Nanobody design against a bacterial carboxymuconolactone decarboxylase family protein

The target was a carboxymuconolactone decarboxylase family protein from bacteria.

Target sequence: MEQALAQLLRLRVAQINNCSYCLLVHHAAARTADIPPSKIETLTAWWETHLFTEEERAALAYAEALTRAADATVNSRIQEAHDRMATHFTEDEILEIAAVVINMNIWTRLKLAEGAMPTTAPPV

Starting nanobody (each chain is numbered sequentially, without an antibody scheme): QVQLQESGGGLVQAGGSLRLSCAVSGIIFELYWMYWYRQAPGKQRELVAIIISEDLALYADSAKGRFTISRDNTKNTVYLQMDNLKPEDTAVYYCNADNSFAEYWGQGTQVTVSS

Modelled complex:
């Protein structure tokens, strides 16, 4: 899986979960992966711009659906998001993307539970 | 110092079996998802299997029904049991540990399946 896509998705998961520690780490990781600043700056509203490719838009929608799975209105549409992924990605690629998103959700929630409230930028 | 050390590769005839091991040190092993990847000559690295916990594993299509990933959290070791091997399984197999903040790779172990 491409590093740029993985970091884009991880950063989006950090934003949805409101994890400030994760935001600091994954903004730095996105820059290291050479994600353009304009994509980073508009990521919270990715559907309101043409800066993201159709593949990226499908993956972002999928990541949002997985991250918000506890919301019944979103949960009922996860298969729809998966069907959209299938137009761009193979089953193995979808598995890898799902793993990236779910793994990031687990660790973001661990950081929130830990109470990791940064006072300085954390080391990468 | 985080170290991932694969072992168990080698030459095997088609239809044979191998068991790969990856010994892990320098991390809290239970907190990491463990992965096996492989890379054949001239091809991109591809996912083989993921193990999240001792009871939860996921497989790429190429591995389903033939390969089994497992982990022993008391030994900080992940395994890949490969059965009914085919020449197309010939590759360098890599162990990977990932927690979304840090990612570690082993040096790889060669698996060669002769016809």
């Amino acid at each position: 899986m491409e590093q740029a896509l993985a970091q884009l998705l991880r950063l989006r998961v950090a934003q949805i979960n409101n994890c400030s520690y994760c935001l600091l780490v994954h903004h730095a990781a996105a820059r290291t992966a050479d994600i353009p600043p304009s994509k980073i700056e508009t990521l919270t509203a990715w559907w309101e711009t043409h800066l993201f490719t159709e593949e990226e838009r499908a993956a972002l929608a999928y990541a949002e659906a997985l991250t918000r799975a506890a919301d019944a209105t979103v949960n009922s549409r996860i298969q729809e998001a998966h069907d959209r992924m299938a137009t761009h990605f193979t089953e193995d690629e979808i598995l890898e993307i799902a793993a990236v998103v779910i793994n990031m959700n687990i660790w973001t929630r661990l950081k929130l539970a830990e109470g990791a409230m940064p006072t300085t930028a954390p080391p990468v | 110092q985080v170290q991932l050390q694969e072992s168990g590769g080698g030459l095997v005839q088609a239809g044979g079996s191998l068991r790969l091991s990856c010994a892990v040190s320098g991390i809290i092993f239970e907190l990491y998802w463990m992965y096996w990847y492989r890379q054949a000559p001239g091809k991109q690295r591809e996912l083989v299997a993921i193990i999240i916990s001792e009871d939860l594993a996921l497989y790429a299509d190429s591995a389903k029904g033939r390969f089994t990933i497992s982990r022993d959290n008391t030994k900080n070791t992940v395994y890949l049991q490969m059965d009914n091997l085919k020449p197309e399984d010939t590759a360098v197999y890599y162990c990977n540990a990932d927690n979304s903040f840090a990612e570690y790779w082993g040096q790889g172990t060669q698996v060669t399946v002769s016809s």

No experiment stands behind these structures or binding outcomes; all are predictions.

1. The binder variant p.Trp33Phe/p.Phe101Asn was predicted to bind far more tightly than the starting design. In CDR1, Phe33 kept tryptophan's contacts with target Ile102, Asn103 and Ile106 but lost target Ala99. In CDR3, Phe101 had rested against target Tyr21, Cys22, Val25, His26, Trp107 and Lys111, of which Asn101 kept only Trp107. Binder Leu31 lost its contact with target Trp107, while binder Ser100 gained one and hydrogen-bonded to the backbone of target Asn103. Better seating of Ser100 may have helped, though neither replacement could be credited separately. Both were carried forward.

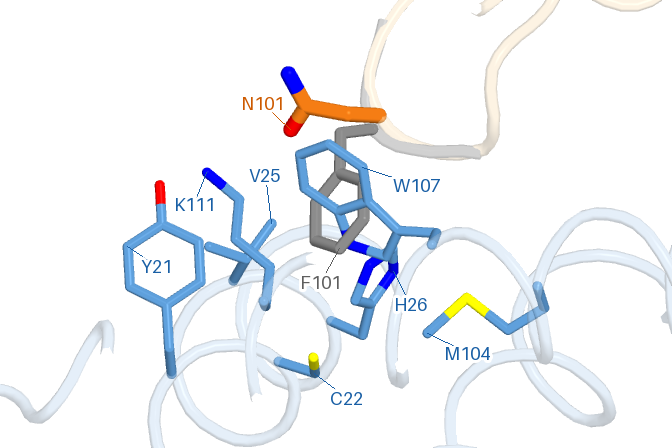
Binder p.Phe101Asn beside target Tyr21, His26 and Trp107, with the old side chain gray, the new one orange and target residues blue. In every panel, a dashed line is a polar contact in that particular model; the text goes by what most predictions agree on, which may be fewer bonds.

2. The computed verdict on p.Phe33His/p.Asn101Ala was greatly reduced binding. No reliable complex emerged, so the new contacts were unknown. Polar histidine may have suited target Ile102 and Ile106 poorly, or alanine may have been too short to reach target Trp107.

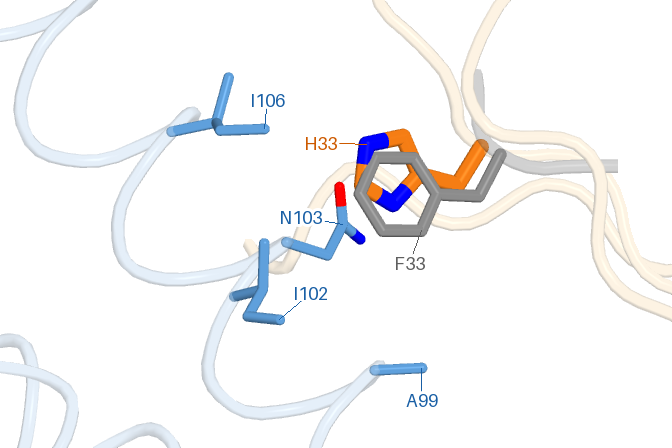
Binder p.Phe33His near target Ile102, Asn103 and Ile106.

3. Introduced into CDR3, p.Asn101Leu was a setback for predicted binding. Leucine kept the contact with target Trp107 and added target His26. However, binder Ser100 lost both contacts gained in variant 1, and binder Leu47 came away from target Leu95. Those losses may have outweighed the local gain.

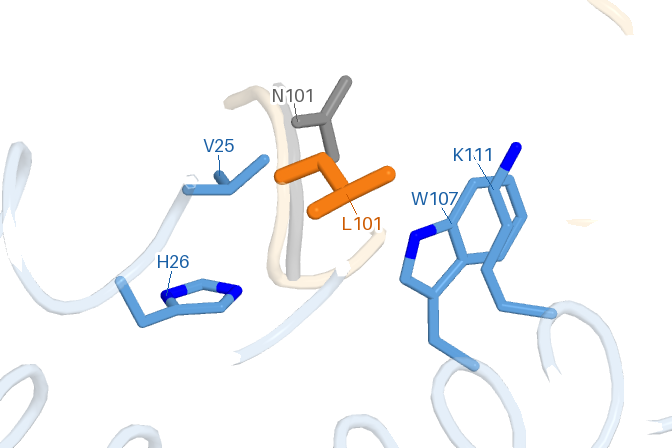
Binder p.Asn101Leu near target His26 and Trp107.

4. The CDR3 variant p.Asp98Glu/p.Asn99Phe was expected to bind far less tightly than the best design so far. Binder Asp98 had formed a salt bridge with target Arg10 and a backbone hydrogen bond to target Asn103, while binder Asn99 had grazed target Asn103 and Trp107. The variant could not be placed with confidence. Since glutamate preserved the charge, added bulk at either position was a plausible cause.

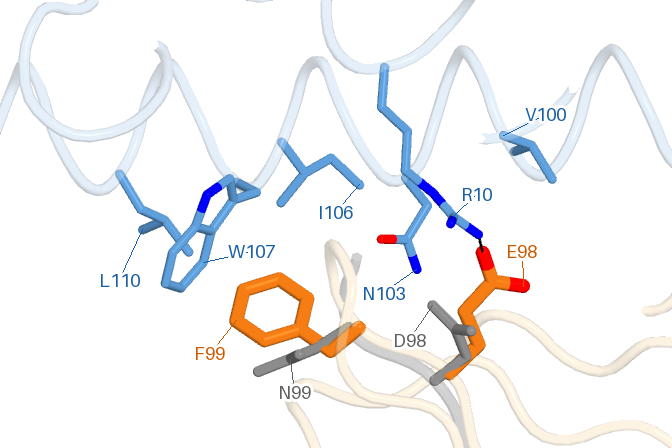
Binder p.Asp98Glu/p.Asn99Phe near target Arg10, Asn103 and Trp107.

5. The verdict on p.Ile50Glu/p.Asp98Tyr was much weaker predicted binding. No dependable bound arrangement was found. Tyrosine removed the charge paired with target Arg10, and glutamate put a charge in CDR2 where Ile50 had brushed the nonpolar target residues Leu95 and Ala99. Either could have hurt.

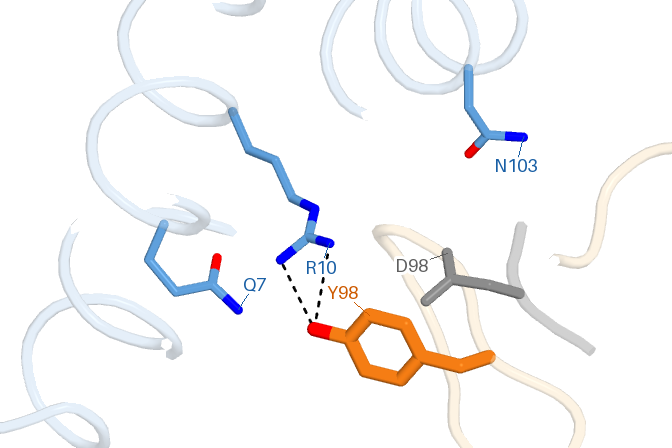
Binder p.Asp98Tyr near target Gln7, Arg10 and Asn103.

6. Introduced into CDR2, p.Leu58Gly/p.Tyr59Gly lowered modelled binding. Leu58 had packed against target Leu95 and Tyr59 had skimmed it, whereas both glycines made only marginal contact. Lost hydrophobic packing and a more flexible backbone were likely costs.

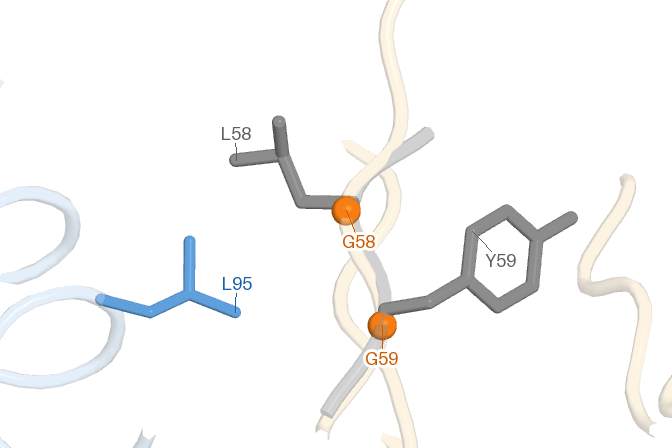
Binder p.Leu58Gly/p.Tyr59Gly beside target Leu95.

7. Taken alone, p.Ser100Tyr was predicted to make binding far weaker. This CDR3 serine had hydrogen-bonded to target Asn103 and Met104 while nestling against target Met104 and Trp107. With tyrosine there was no trustworthy model of the complex, suggesting that the large ring did not fit.

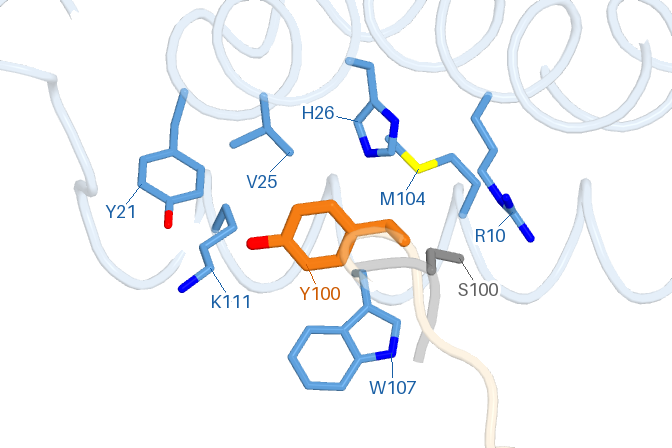
Binder p.Ser100Tyr near target His26, Met104 and Trp107.

8. The computed verdict on p.Asn99Thr was sharply reduced binding. This CDR3 asparagine had touched target Asn103 and Trp107 only lightly, yet the variant had no convincing placement. The contacts did not explain so large an effect; perhaps the branched threonine altered the loop's shape.

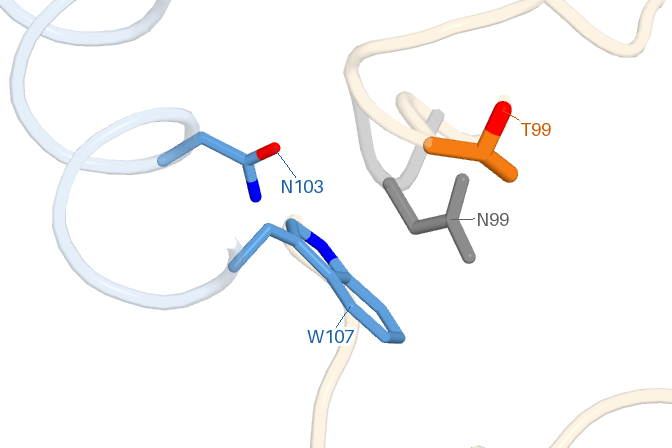
Binder p.Asn99Thr near target Asn103 and Trp107.

9. Introduced together, p.Leu31Asp/p.Asn101Phe/p.Ala102Asp improved predicted binding. In CDR1, Leu31 had grazed target Leu110, whereas Asp31 lay against target Trp107. The restored Phe101 contacted target Tyr21, Val25, His26 and Lys111 as well as Trp107. Binder position 102 had no steady contact before or after, and binder Ser100 gave up its gains from variant 1. Broader packing around target Trp107 may have compensated, although no replacement was isolated. All three were carried forward.

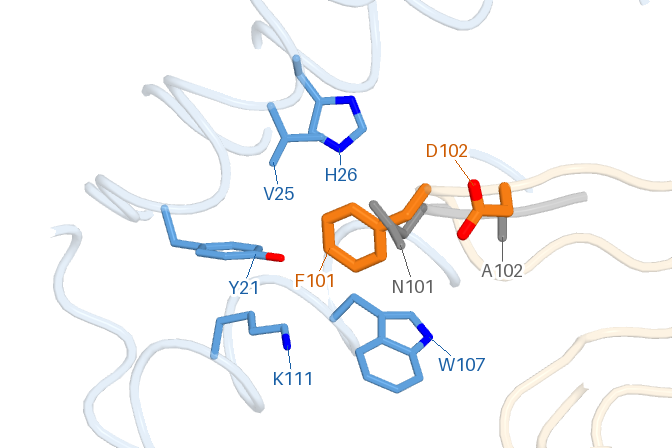
Binder p.Asn101Phe/p.Ala102Asp with target Tyr21, Val25, His26, Trp107 and Lys111.

10. The p.Tyr35Phe/p.Asp98Asn variant was expected to bind less tightly than the best design so far. Either ring at CDR1 position 35 just skimmed target Ala99. Binder Asn98 kept the backbone hydrogen bond to target Asn103 but lost the salt bridge with target Arg10, making the missing charge the likelier cause.

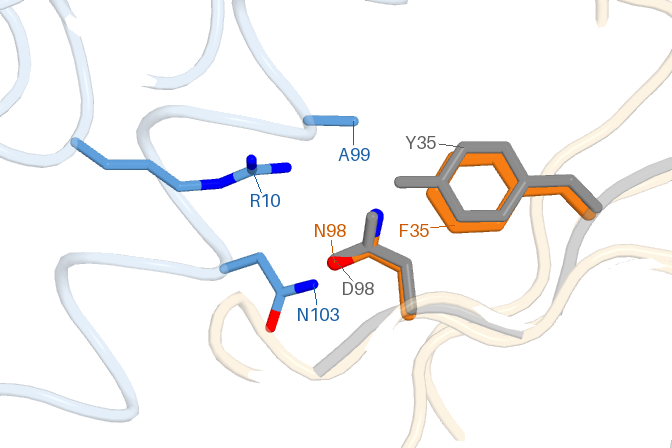
Binder p.Tyr35Phe/p.Asp98Asn with target Arg10, Ala99 and Asn103.

11. The verdict on p.Leu58Arg was improved predicted binding. Like leucine, the CDR2 arginine packed against target Leu95, presumably through the nonpolar stretch of its side chain. Binder framework residue Leu47 also gained contact with target Glu96. A positive charge may have suited this acidic part of the target, but no new salt bridge appeared. Arg58 was carried forward.

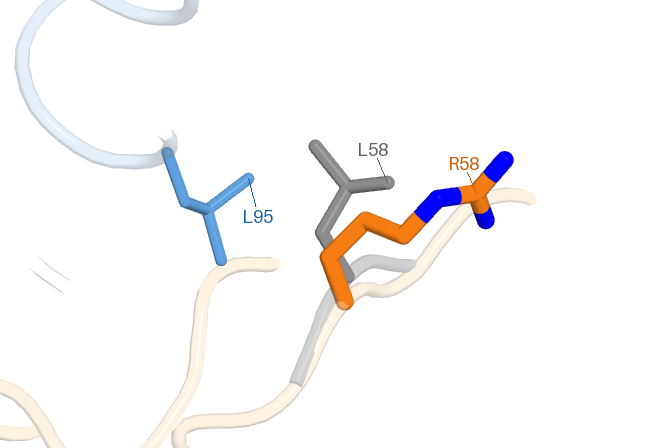
Binder p.Leu58Arg beside target Leu95.

12. Introduced into this binder, p.Ser100Gly was a major setback for modelled binding. Serine had rested against target Met104 and hydrogen-bonded to its backbone, whereas glycine made only a backbone hydrogen bond to target His26. Together with variant 7, this suggested a need for a small, polar side chain.

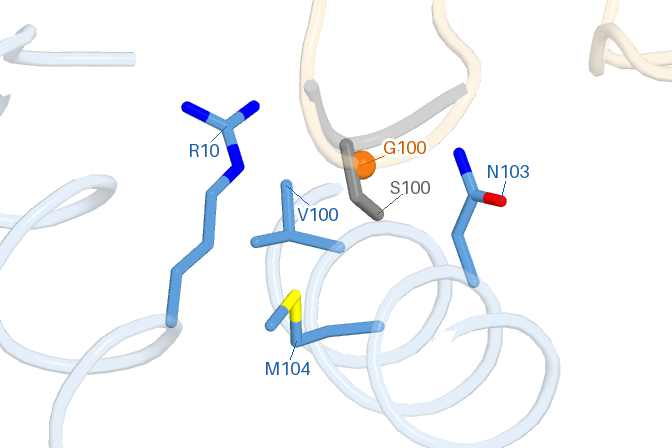
Binder p.Ser100Gly near target Asn103 and Met104.

13. Taken alone, p.Asp98Tyr was predicted to weaken binding greatly. Tyrosine hydrogen-bonded to target Arg10 and lay against target Arg10, Val100 and Asn103, and binder Ser100 gained hydrogen bonds to target Asn103. However, aspartate's salt bridge and backbone hydrogen bond were gone, as was the packing of binder Tyr37 against target Glu96 and binder Phe101 against target Lys111. The new contacts apparently could not replace the charge pair.

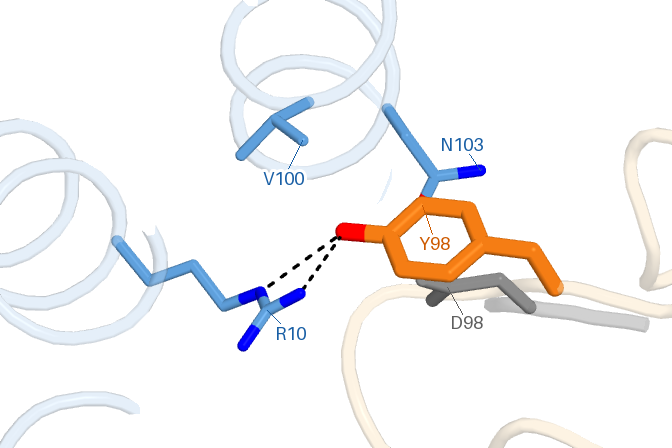
Binder p.Asp98Tyr near target Arg10, Val100 and Asn103.

14. The computed verdict on p.Tyr59Phe/p.Asp98Ser/p.Ser100Gln was greatly reduced binding. Position 59 stayed peripheral, while Ser98 lost the salt bridge and scarcely reached target Asn103. Gln100 contacted target His26, Asn103, Met104 and Trp107 but lacked serine's bond to the Met104 backbone. Binder Asn99 and Phe101 both lost their packing with target Trp107, and Phe101 also lost target His26. Crowding by glutamine may have compounded the missing charge.

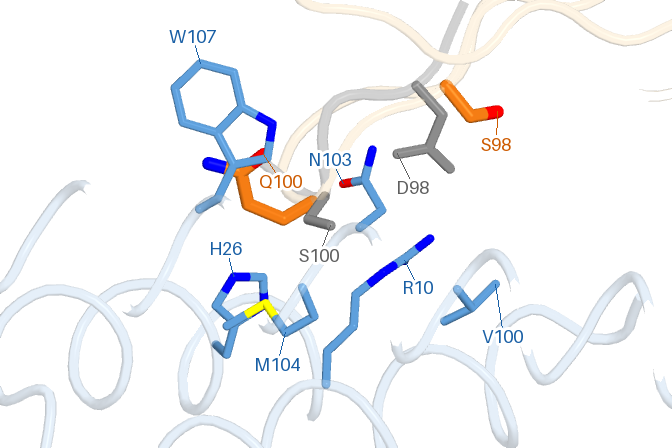
Binder p.Asp98Ser/p.Ser100Gln near target Arg10, His26, Met104 and Trp107.

15. Introduced by itself, p.Asp98Leu was a large setback for predicted binding. Leucine resembles aspartate in shape but is nonpolar, and it only brushed target Arg10, Val100 and Asn103. Binder Ser100 again gained hydrogen bonds to target Asn103, seemingly too little to offset the lost salt bridge and backbone bond.

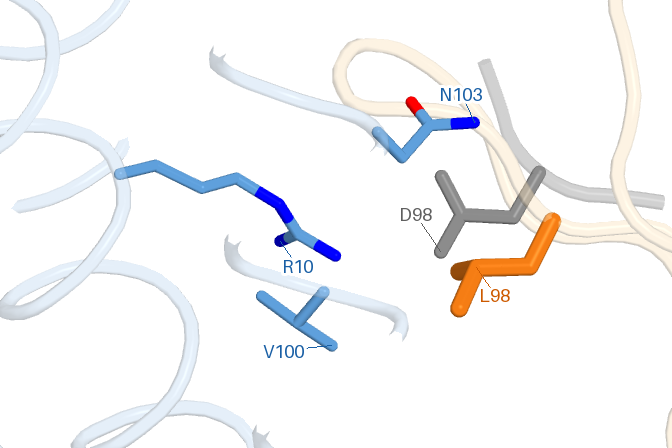
Binder p.Asp98Leu near target Arg10, Val100 and Asn103.

16. The p.Asp31Ser/p.Tyr59Lys/p.Phe101Leu variant was expected to bind far less tightly than the best design so far. Binder positions 31 and 99 lost their packing with target Trp107, and Lys59, like tyrosine, only grazed target Leu95. Leu101 kept target Val25 and Trp107 but lost target Tyr21, His26 and Lys111. Thinner coverage of this aromatic patch probably mattered, though no single replacement could be blamed.

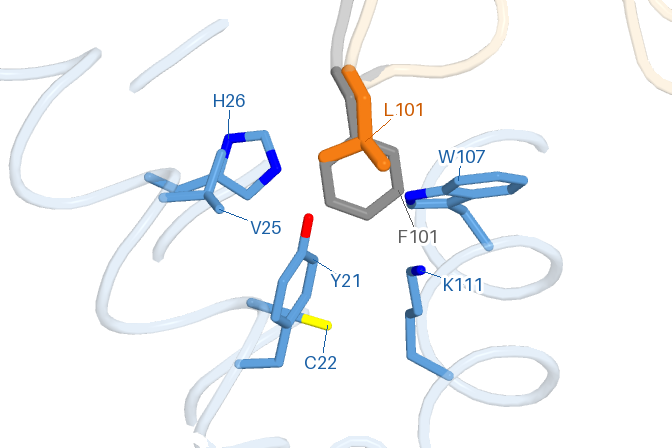
Binder p.Phe101Leu near target Tyr21, Val25, His26 and Trp107.

The best design overall was variant 11, predicted to bind far better than the start. It carried p.Leu31Asp/p.Trp33Phe/p.Leu58Arg/p.Ala102Asp, with position 101 back at its original phenylalanine.

Final sequence: QVQLQESGGGLVQAGGSLRLSCAVSGIIFEDYFMYWYRQAPGKQRELVAIIISEDLARYADSAKGRFTISRDNTKNTVYLQMDNLKPEDTAVYYCNADNSFDEYWGQGTQVTVSS

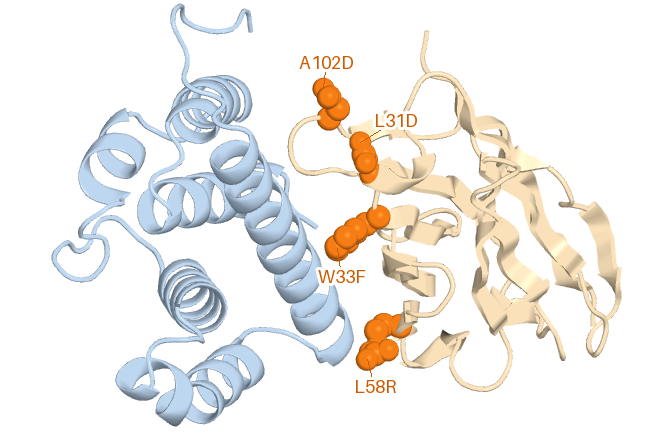
The final complex, with the target pale blue, the binder pale orange and side chains that differ from the start as orange spheres.

On this helical target surface, the predictions favored a CDR3 with Asp98 to pair with target Arg10, Asn99 beside target Trp107, and a small, polar Ser100 to bond to the backbone of target Met104. They also favored binder Phe101 across the target's aromatic patch, Asp31 against target Trp107 and Phe33 against target Ile106, although these were introduced only in combinations. Around target Leu95 and Glu96, the preferred design offered packing from binder Leu47, Ile50 and Arg58 and a hydrogen bond from binder Tyr37. The predictions argued against an uncharged residue at binder position 98, threonine at 99, glycine or bulk at 100, leucine at 101 and paired glycines at 58 and 59, even where a replacement added contacts.